# Predicted changes to an antibody Fv against Hexamita inflata translation elongation factor

The target is translation elongation factor from Hexamita inflata, in the stretch shown here: MSKLVLSQQWRLCYAGVPQSKDEEAEYRKCFKSIGDFTSVQDFTEKFQFVERPSALPQKTGYCLMKNTILPMYEDEAHDNNGASRVRLTTGSPDQNDILWEKLVVGVLTGLFSHPSFTGIETRKNDRGEFCAVWMIGKQQVQDEGMKMLKEFLGVPEGFALSIQRQK

The starting antibody Fv, VH and VL, with residues numbered sequentially along each chain: VH: QVQLVESGGGVVQPGRSLRLSCAASGFFIWLRDMHWVRQAPGKGLEWVAVIYEDDDKESYIESVKGRFTISRDNSKNTLYLQMNSLRVEDTAVYYCALNLDDSTGGLDNWGQGTLVTVSS VL: DVVMTQSPLSLAVTLGQPASISCRSTQSLVDSKGNTLLNWFQQRPGQSPRRLIYKASNRDSGVPDRFSGSESGTDFTLKISRVEAEDVGLYYCMQSLQTPRTFGQGTKVEIK

This is the structural model for those sequences.
Amino acid sequence: MSKLVLSQQWRLCYAGVPQSKDEEAEYRKCFKSIGDFTSVQDFTEKFQFVERPSALPQKTGYCLMKNTILPMYEDEAHDNNGASRVRLTTGSPDQNDILWEKLVVGVLTGLFSHPSFTGIETRKNDRGEFCAVWMIGKQQVQDEGMKMLKEFLGVPEGFALSIQRQK
Amino acid sequence: QVQLVESGGGVVQPGRSLRLSCAASGFFIWLRDMHWVRQAPGKGLEWVAVIYEDDDKESYIESVKGRFTISRDNSKNTLYLQMNSLRVEDTAVYYCALNLDDSTGGLDNWGQGTLVTVSS
Amino acid sequence: DVVMTQSPLSLAVTLGQPASISCRSTQSLVDSKGNTLLNWFQQRPGQSPRRLIYKASNRDSGVPDRFSGSESGTDFTLKISRVEAEDVGLYYCMQSLQTPRTFGQGTKVEIK
């Protein structure tokens, strides 16, 4: 099987329970790098045993971001760069696993290489689980990315998917 | 430290609109539920609306549903209340508030308030 | 909606004497973890509300220990053991178990 090289480095992090939401430096500490990759083969070799989101403890999750970007408005890539967050919710933990895995395929197939995207995340909270897509740039650039994302996600039969853009 | 500063209040005629702002500092609003509470002159406190941290779900008191919209701009750390079709009974000081300490369950931080007067 | 009823609505107290404010809820305020989600607020003249008590009986940081809260079923009491001049103002109970959050009508405390 050929090695498919990605356009940039990606980092998979575990997102732990934050000890504080009040300070940027303390919030950043909840993200623990699992590893980096630059190819599809590298990804599959390093992460084949990573648990599905539904198997994670409450209030934890994953993020898969370009380079070393973190899923927060305060990150240098997001700050003063028109950052927005596309929140994706499903009807169950099993459906959220499927959604997360589909978004990971989007990373591996180059969908999220578009300059409007910085990465994807998933997390469990008291009211359920979700996935999110982080975006940057001017409105027109983000609208292009949003169109690509919606086409990629589609409307799966019997799959409850809610898409909400947060600014 | 933690600070909440409301603005945008004023005198308007019934049926008009106003947008209130709440500038936050010392914490990040995208990681918190944020609330509006109002107090008519000489009257008690009335909770108005919340926007939830995790899904931006909104909830309102019945008297403002369909007229008021709570929202926020997370990159500006600012909460908003869009008030449409204003009525005389909406006259009040409007406070933004939150519960910063998750372990306590109440509203532990409040702004100074901004006055909205609806009169012809 | 949960209705919160305060009594008295107005209270005139001599300096140094105790004051007691009652609040009644139309339903239990106990959450699934056994916490009673009842709060007390003070609003001094011309100021924003300030939380005094959370979870029915816990004082917030910086609140003098002359303030205490108690509960019995759906009845709640805020006590001031010795009223001081700075205690003049409005006092509210609020339930935070359900949305919408609901306040009592308020109790005005004055020095006579």

Every structure and every verdict on binding below is computed by a predictive model; none of it has been measured in an assay.

1. Does R32S/D56L on VH leave binding intact? No, it is predicted to impair binding severely, and the starting design stays the incumbent. In that design, R32 in CDR-H1 forms a salt bridge with the target's D22, while D56 in CDR-H2 hydrogen-bonds to the target's Q166. With both changes in place, the model finds no placement it trusts. Serine carries no charge to pair with D22, which probably contributes, but leucine replaces a polar contact in the same round, so the blame can't be divided.

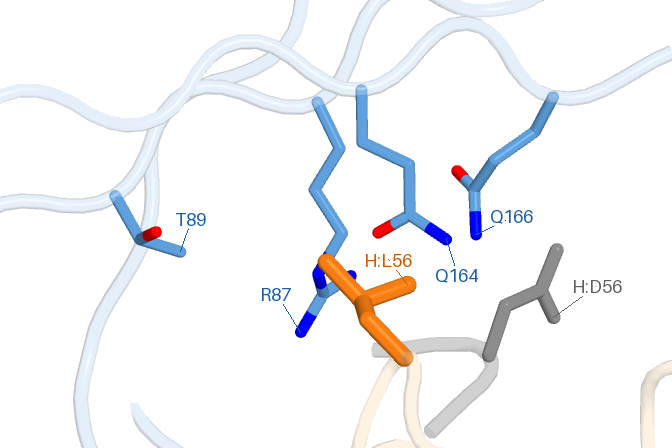
VH D56L laid onto the earlier design's pose, with the old side chain in gray, the new one in orange and the target's R87, T89, Q164 and Q166 in blue. Here and below, any dashes link polar atoms that lie close in one sampled model; the text follows the consensus of the predictions, so the two can differ.

2. Relative to the incumbent, would F28Y/Y52W on VH be expected to raise or lower binding to the target? Lower it, most likely, and by a lot; the incumbent is unchanged. F28 in CDR-H1 lies against an acidic stretch of the target, D22, E23, E24 and E74. Y52 in CDR-H2 only grazes the target's R127. Both changes keep an aromatic ring, yet the predicted complex loses its defined arrangement. The contacts don't explain why such conservative swaps would cost so much.

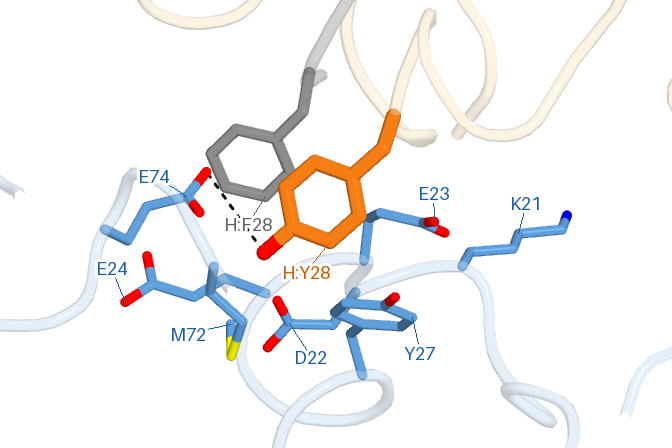
VH F28Y beside the target's K21, D22, E23, E24, Y27, M72 and E74.

3. Does W30R/D56A on VH strengthen the binding of the antibody to the target? No, binding is predicted to get much weaker, and the incumbent holds. W30 in CDR-H1 covers the target's Y27, M72, Y73 and W134 and hydrogen-bonds to E74. D56 is the CDR-H2 residue that reaches Q166. Neither replacement ends up in a reliable position. Arginine has no aromatic ring to set against that largely aromatic patch, a likely part of the problem, though D56A changes at the same time.

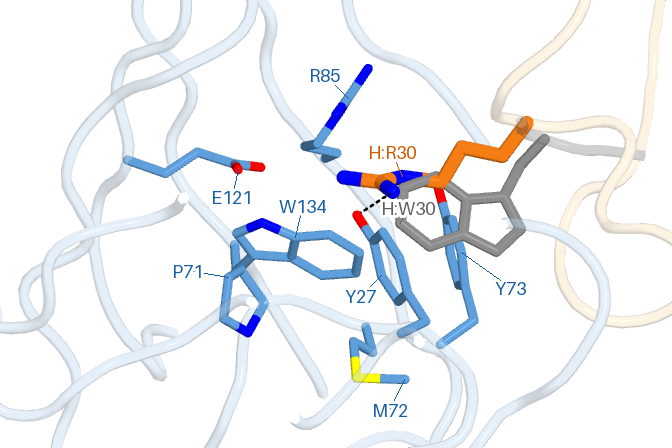
VH W30R beside the target's Y27, P71, M72, Y73, R85, E121 and W134.

4. Does R32Y on VH with N35D on VL leave binding intact? No, it is expected to impair binding badly, so the incumbent remains. R32 is again the residue paired with the target's D22, and it also lies against K21. N35, in CDR-L1, has no steady contact with the target to lose. The modelled interface falls apart once both are changed. Tyrosine is large but uncharged, so it can't replace the salt bridge; that is the likelier reason, although N35D isn't tested alone.

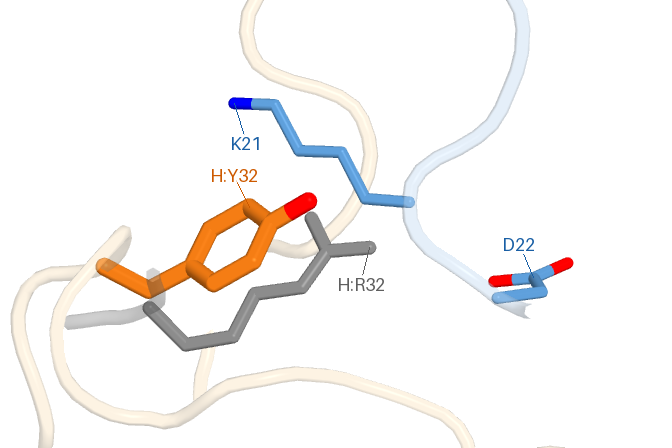
VH R32Y beside the target's K21 and D22.

5. Relative to the incumbent, would F28M/D56A on VH be expected to raise or lower binding to the target? Raise it, most likely, and this pair becomes the new incumbent. M28 sits against the target's E24, Y27 and E74, giving up F28's contact with D22 and E23, while neighboring F27 now touches D22. At position 56, alanine drops the hydrogen bond to Q166 and makes only slight contact with Q164 and Q166. Methionine is flexible and still nonpolar, which may let it fit this surface, but the gain belongs to the pair. It also shows that the D56 hydrogen bond is dispensable, at least in this company.

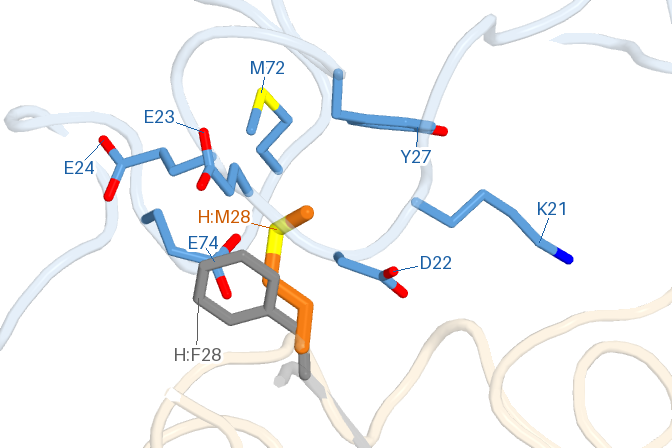
VH F28M beside the target's K21, D22, E23, E24, Y27, M72 and E74.

6. Does L100H on VH with R101Y on VL strengthen the binding of the antibody to the target? Yes, it is predicted to strengthen binding, and both changes are carried forward. L100 in CDR-H3 touches the target's D22; H100 keeps that contact and adds a hydrogen bond to the same residue. R101 in CDR-L3 has no steady target contact, and neither does Y101. Elsewhere, the backbone of M28 gains a hydrogen bond with the backbone of K21, while L31 loses one to K21. Histidine can hydrogen-bond to an acid where leucine can't, a plausible source of the gain, though the VL change isn't separated from it.

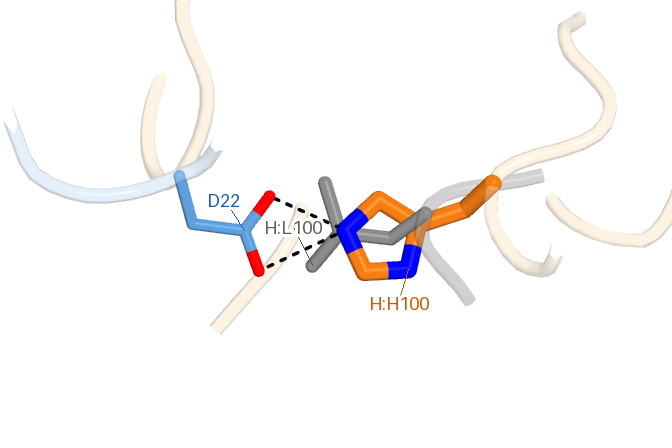
VH L100H beside the target's D22.

7. Does R32H/D33T on VH leave binding intact? No, it is predicted to impair binding heavily, and the incumbent stands. These CDR-H1 neighbors each hold a charge pair: R32 with the target's D22, and D33 with the target's R127. After the changes, the model can't place the pair with any confidence. Threonine is neutral and histidine is mostly so at neutral pH, so both salt bridges are probably weakened or gone. Which matters more can't be read from this round.

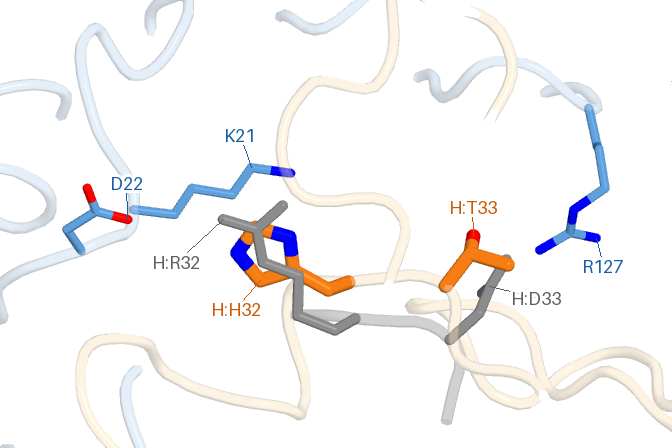
VH R32H and D33T beside the target's K21, D22 and R127.

8. Relative to the incumbent, would G26R/Y52E on VH be expected to raise or lower binding to the target? Lower it, most likely, by a wide margin, so nothing is carried forward. G26, at the start of CDR-H1, comes only marginally near the target's D22, while Y52 in CDR-H2 now rests on R127. On charge alone, arginine near an acid and glutamate near an arginine both look reasonable. Yet no dependable complex is predicted, and the contacts give no clear reason.

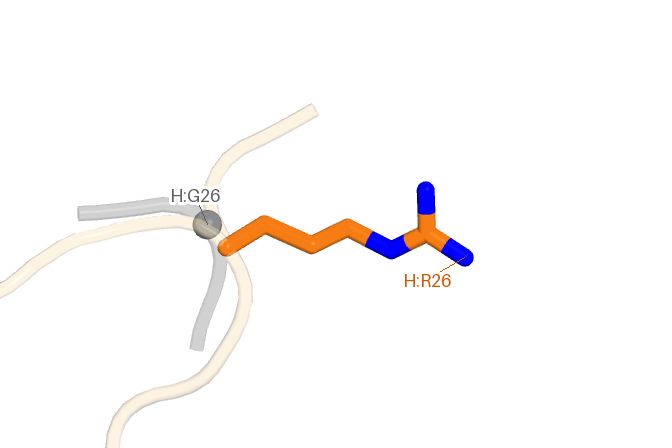
VH G26R laid onto the earlier design's pose, where no target residue is close enough to be drawn.

9. Does I29A/K57G on VH strengthen the binding of the antibody to the target? Yes, it is predicted to strengthen binding, and the pair joins the incumbent. Neither original residue has a steady target contact. A29 in CDR-H1 still has none, and G57 in CDR-H2 comes lightly near Q164 and Q166. The larger shift is next door: D54 gains a salt bridge and a backbone hydrogen bond to the target's R85, while losing its packing on R87. M28 also regains contact with D22. The new charge pair at D54 may explain the improvement, but neither change can claim it alone.

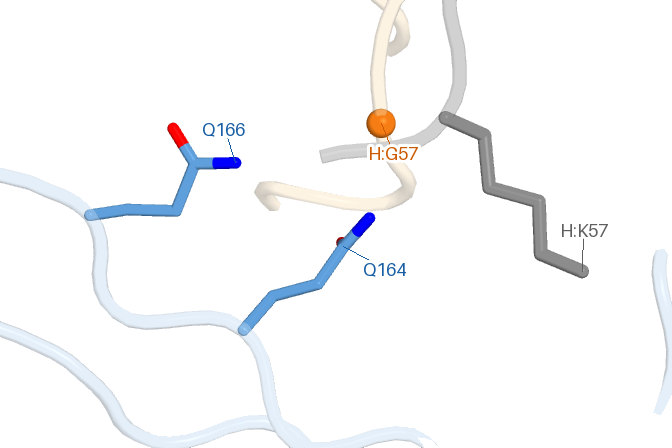
VH K57G beside the target's Q164 and Q166.

10. Does D33N/D55G on VH leave binding intact? No, it is expected to impair binding sharply, and the incumbent is kept. D33 pairs with the target's R127. D55, in CDR-H2, forms a salt bridge with R85, hydrogen-bonds to Y73 and also touches Q166. N33 has no steady contact, and G55 retains only a backbone hydrogen bond to Q166. Both replacements are neutral, so losing two acids that face target arginines is the probable cause, with the shares unknown.

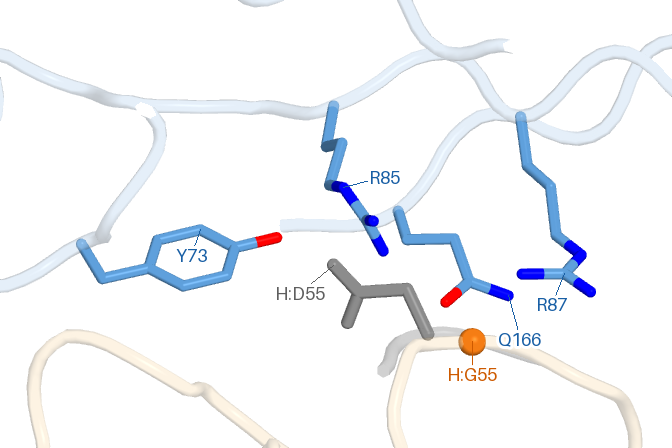
VH D55G beside the target's Y73, R85, R87 and Q166.

11. Relative to the incumbent, would L31W/Y52M on VH be expected to raise or lower binding to the target? Lower it, most likely, though less drastically than in the previous round; the incumbent stays. L31 in CDR-H1 lies on the target's K21 and Y27. W31 keeps both and adds hydrogen bonds to each, the one to K21 through its backbone. M52 still rests on R127, as Y52 does. The changed positions look well occupied, so they don't explain the loss; the visible cost is elsewhere, where M28 no longer touches D22.

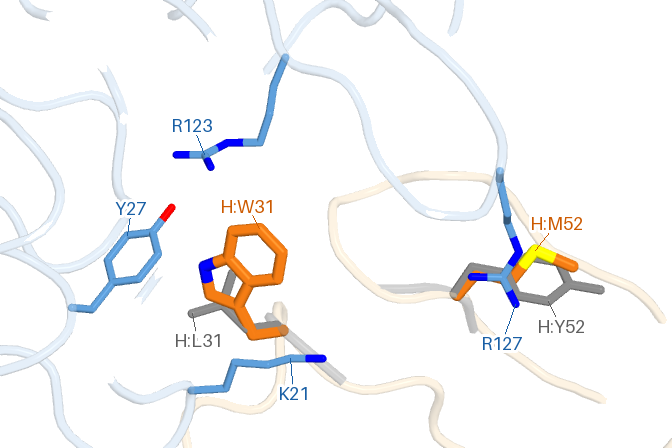
VH L31W and Y52M beside the target's K21, Y27, R123 and R127.

12. Does M28Y/A56D on VH strengthen the binding of the antibody to the target? No, binding is predicted to get weaker, and the incumbent holds. Y28 keeps most of M28's neighbors and adds a hydrogen bond to the target's E74, though it loses K21. D56 gains a salt bridge with R87 and a hydrogen bond to N125, where A56 has only slight contact. The local gains come with losses nearby: W30 gives up M72 and its hydrogen bond to E74, and F27 leaves D22. Those losses may outweigh the new polar contacts, whichever change causes them.

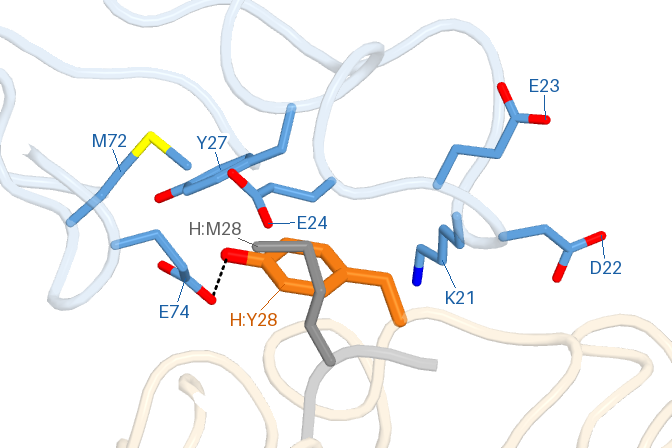
VH M28Y beside the target's K21, D22, E23, E24, Y27, M72 and E74.

13. Does W30K/G57Y on VH leave binding intact? No, it is predicted to impair binding greatly, so neither change is kept. W30 spans the target's Y27, M72 and Y73 and hydrogen-bonds to E74; K30 touches only Y73. Y57 gains contact with R127, where G57 merely skirts Q164 and Q166. M28 also loses its packing on K21, D22 and E24. Lysine lacks the broad aromatic surface of tryptophan, which probably accounts for some of the loss, but Y57 may contribute.

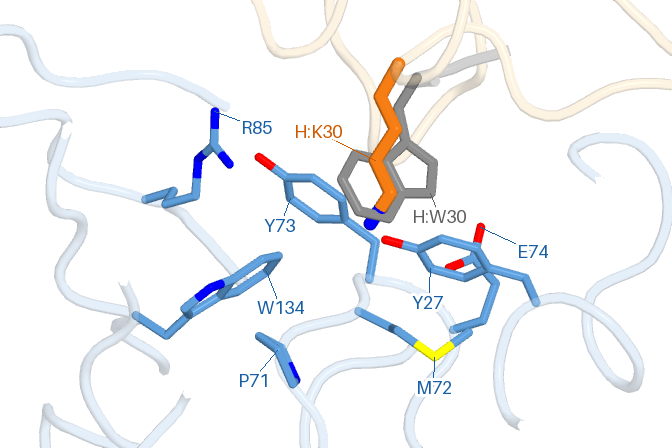
VH W30K beside the target's Y27, P71, M72, Y73, E74, R85 and W134.

14. Relative to the incumbent, would L31A/Y52W on VH be expected to raise or lower binding to the target? Lower it, most likely, by a clear but not extreme amount, and the incumbent continues. A31 still touches the target's K21 and gains a backbone hydrogen bond to it, but no longer reaches Y27. W52 stays against R127. Alanine's small side chain offers less nonpolar surface than leucine's, a likely contributor. M28 also loses D22, and D54 loses its backbone hydrogen bond to R85, so the effect isn't confined to one place.

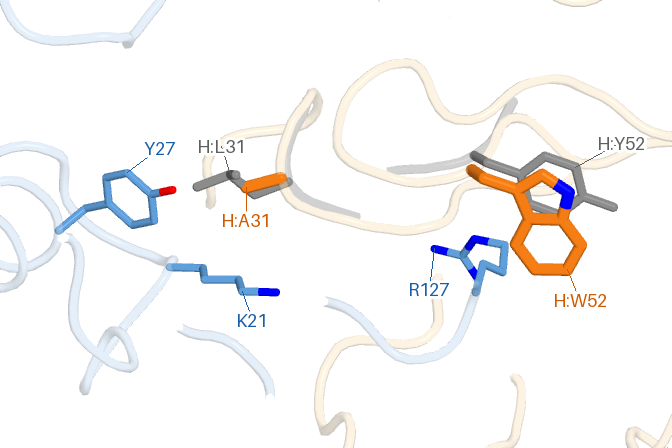
VH L31A and Y52W beside the target's K21, Y27 and R127.

15. Does I51L/G57H on VH strengthen the binding of the antibody to the target? No, binding is predicted to get much weaker, and the incumbent remains. I51 and G57, both in CDR-H2, make only slight contact with the target's Q164 and Q166, and their replacements make no steady contact at all. The important losses are between them in the loop: E53 loses its salt bridge with K21, and D54 loses its salt bridge with R85. Losing two charge pairs is a reasonable explanation, though not one that singles out either change.

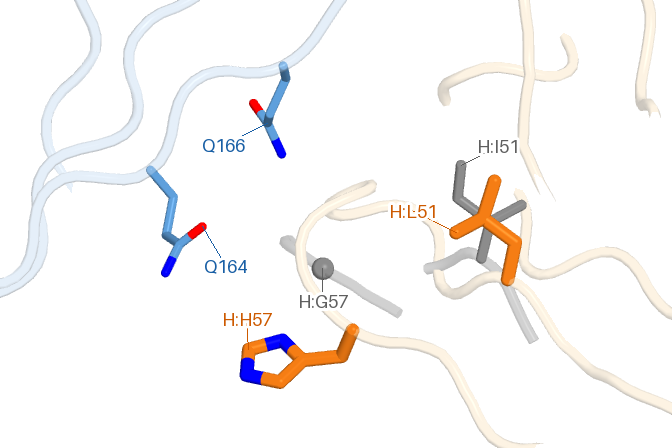
VH I51L and G57H beside the target's Q164 and Q166.

16. Does F27E/W30F on VH leave binding intact? No, it is predicted to impair binding profoundly, and the incumbent is unchanged. F27 rests against the target's D22, and W30 covers Y27, M72 and Y73 while hydrogen-bonding to E74. The changed design has no trustworthy predicted pose. Glutamate would bring a negative charge toward an acid, and phenylalanine is smaller than tryptophan and can't form its side-chain hydrogen bond. Either could plausibly hurt, and the round doesn't separate them.

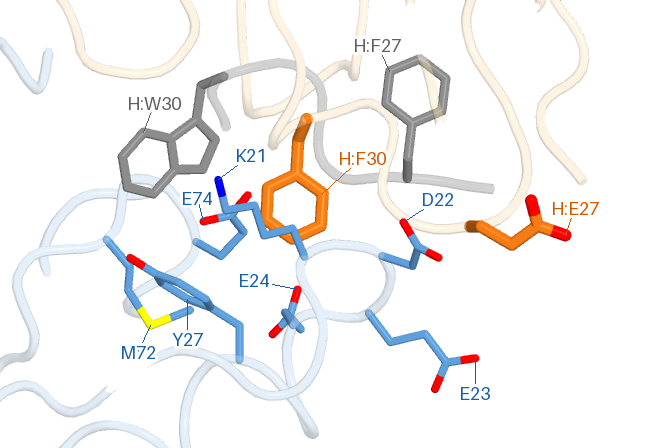
VH F27E and W30F laid onto the earlier design's pose, beside the target's K21, D22, E23, E24, Y27, M72 and E74.

The best design is therefore the one reached in round 9, carrying F28M, I29A, D56A, K57G and L100H on VH and R101Y on VL. It is predicted to bind far better than the start: VH: QVQLVESGGGVVQPGRSLRLSCAASGFMAWLRDMHWVRQAPGKGLEWVAVIYEDDAGESYIESVKGRFTISRDNSKNTLYLQMNSLRVEDTAVYYCALNHDDSTGGLDNWGQGTLVTVSS VL: DVVMTQSPLSLAVTLGQPASISCRSTQSLVDSKGNTLLNWFQQRPGQSPRRLIYKASNRDSGVPDRFSGSESGTDFTLKISRVEAEDVGLYYCMQSLQTPYTFGQGTKVEIK

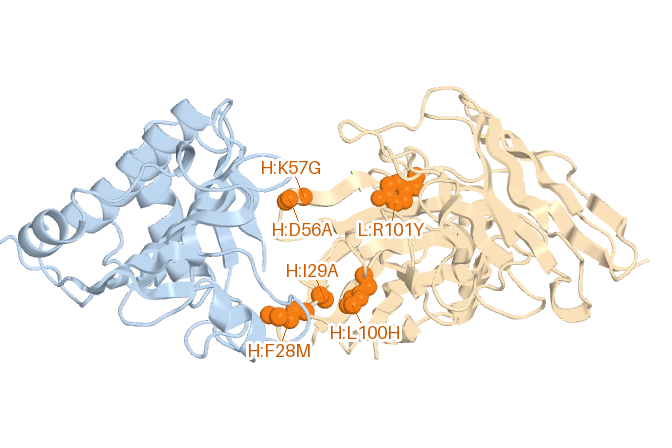
The whole final complex, with the target in pale blue, the antibody in pale orange and the side chains that differ from the start as orange spheres.

What does this target want from a binder? The predictions favor a VH-led interface, with CDR-H1 and CDR-H2 doing most of the work and H100 in CDR-H3 adding a hydrogen bond to the target's D22. VL makes little steady contact.

In CDR-H1, position 30 favors tryptophan, set against the target's Y27, M72 and Y73; arginine, lysine and phenylalanine all appear in heavily weakened pairs. Position 32 favors arginine, facing D22, since serine, tyrosine and histidine fare just as badly. D33 is best kept acidic opposite R127. Position 28 favors flexible, nonpolar methionine, and tyrosine does poorly there in two different pairings. Leucine at 31 looks better than either a larger or a smaller side chain, though position 52 changes alongside it both times.

In CDR-H2, the predictions favor acids at 53, 54 and 55, where they can pair with K21 and R85. Tyrosine at 52 is worth keeping, although its contact with R127 survives some of the losing changes. Position 56 doesn't need its original acid, and glycine at 57 looks preferable to tyrosine or histidine.

What should be avoided is neutralizing the charged residues that face D22, R85 and R127, or trading away the tryptophan. Extra contacts at one position are no guarantee either, as M28Y/A56D shows. Nearly every lesson here comes from paired changes, so each is a lead for single-change tests rather than a settled rule.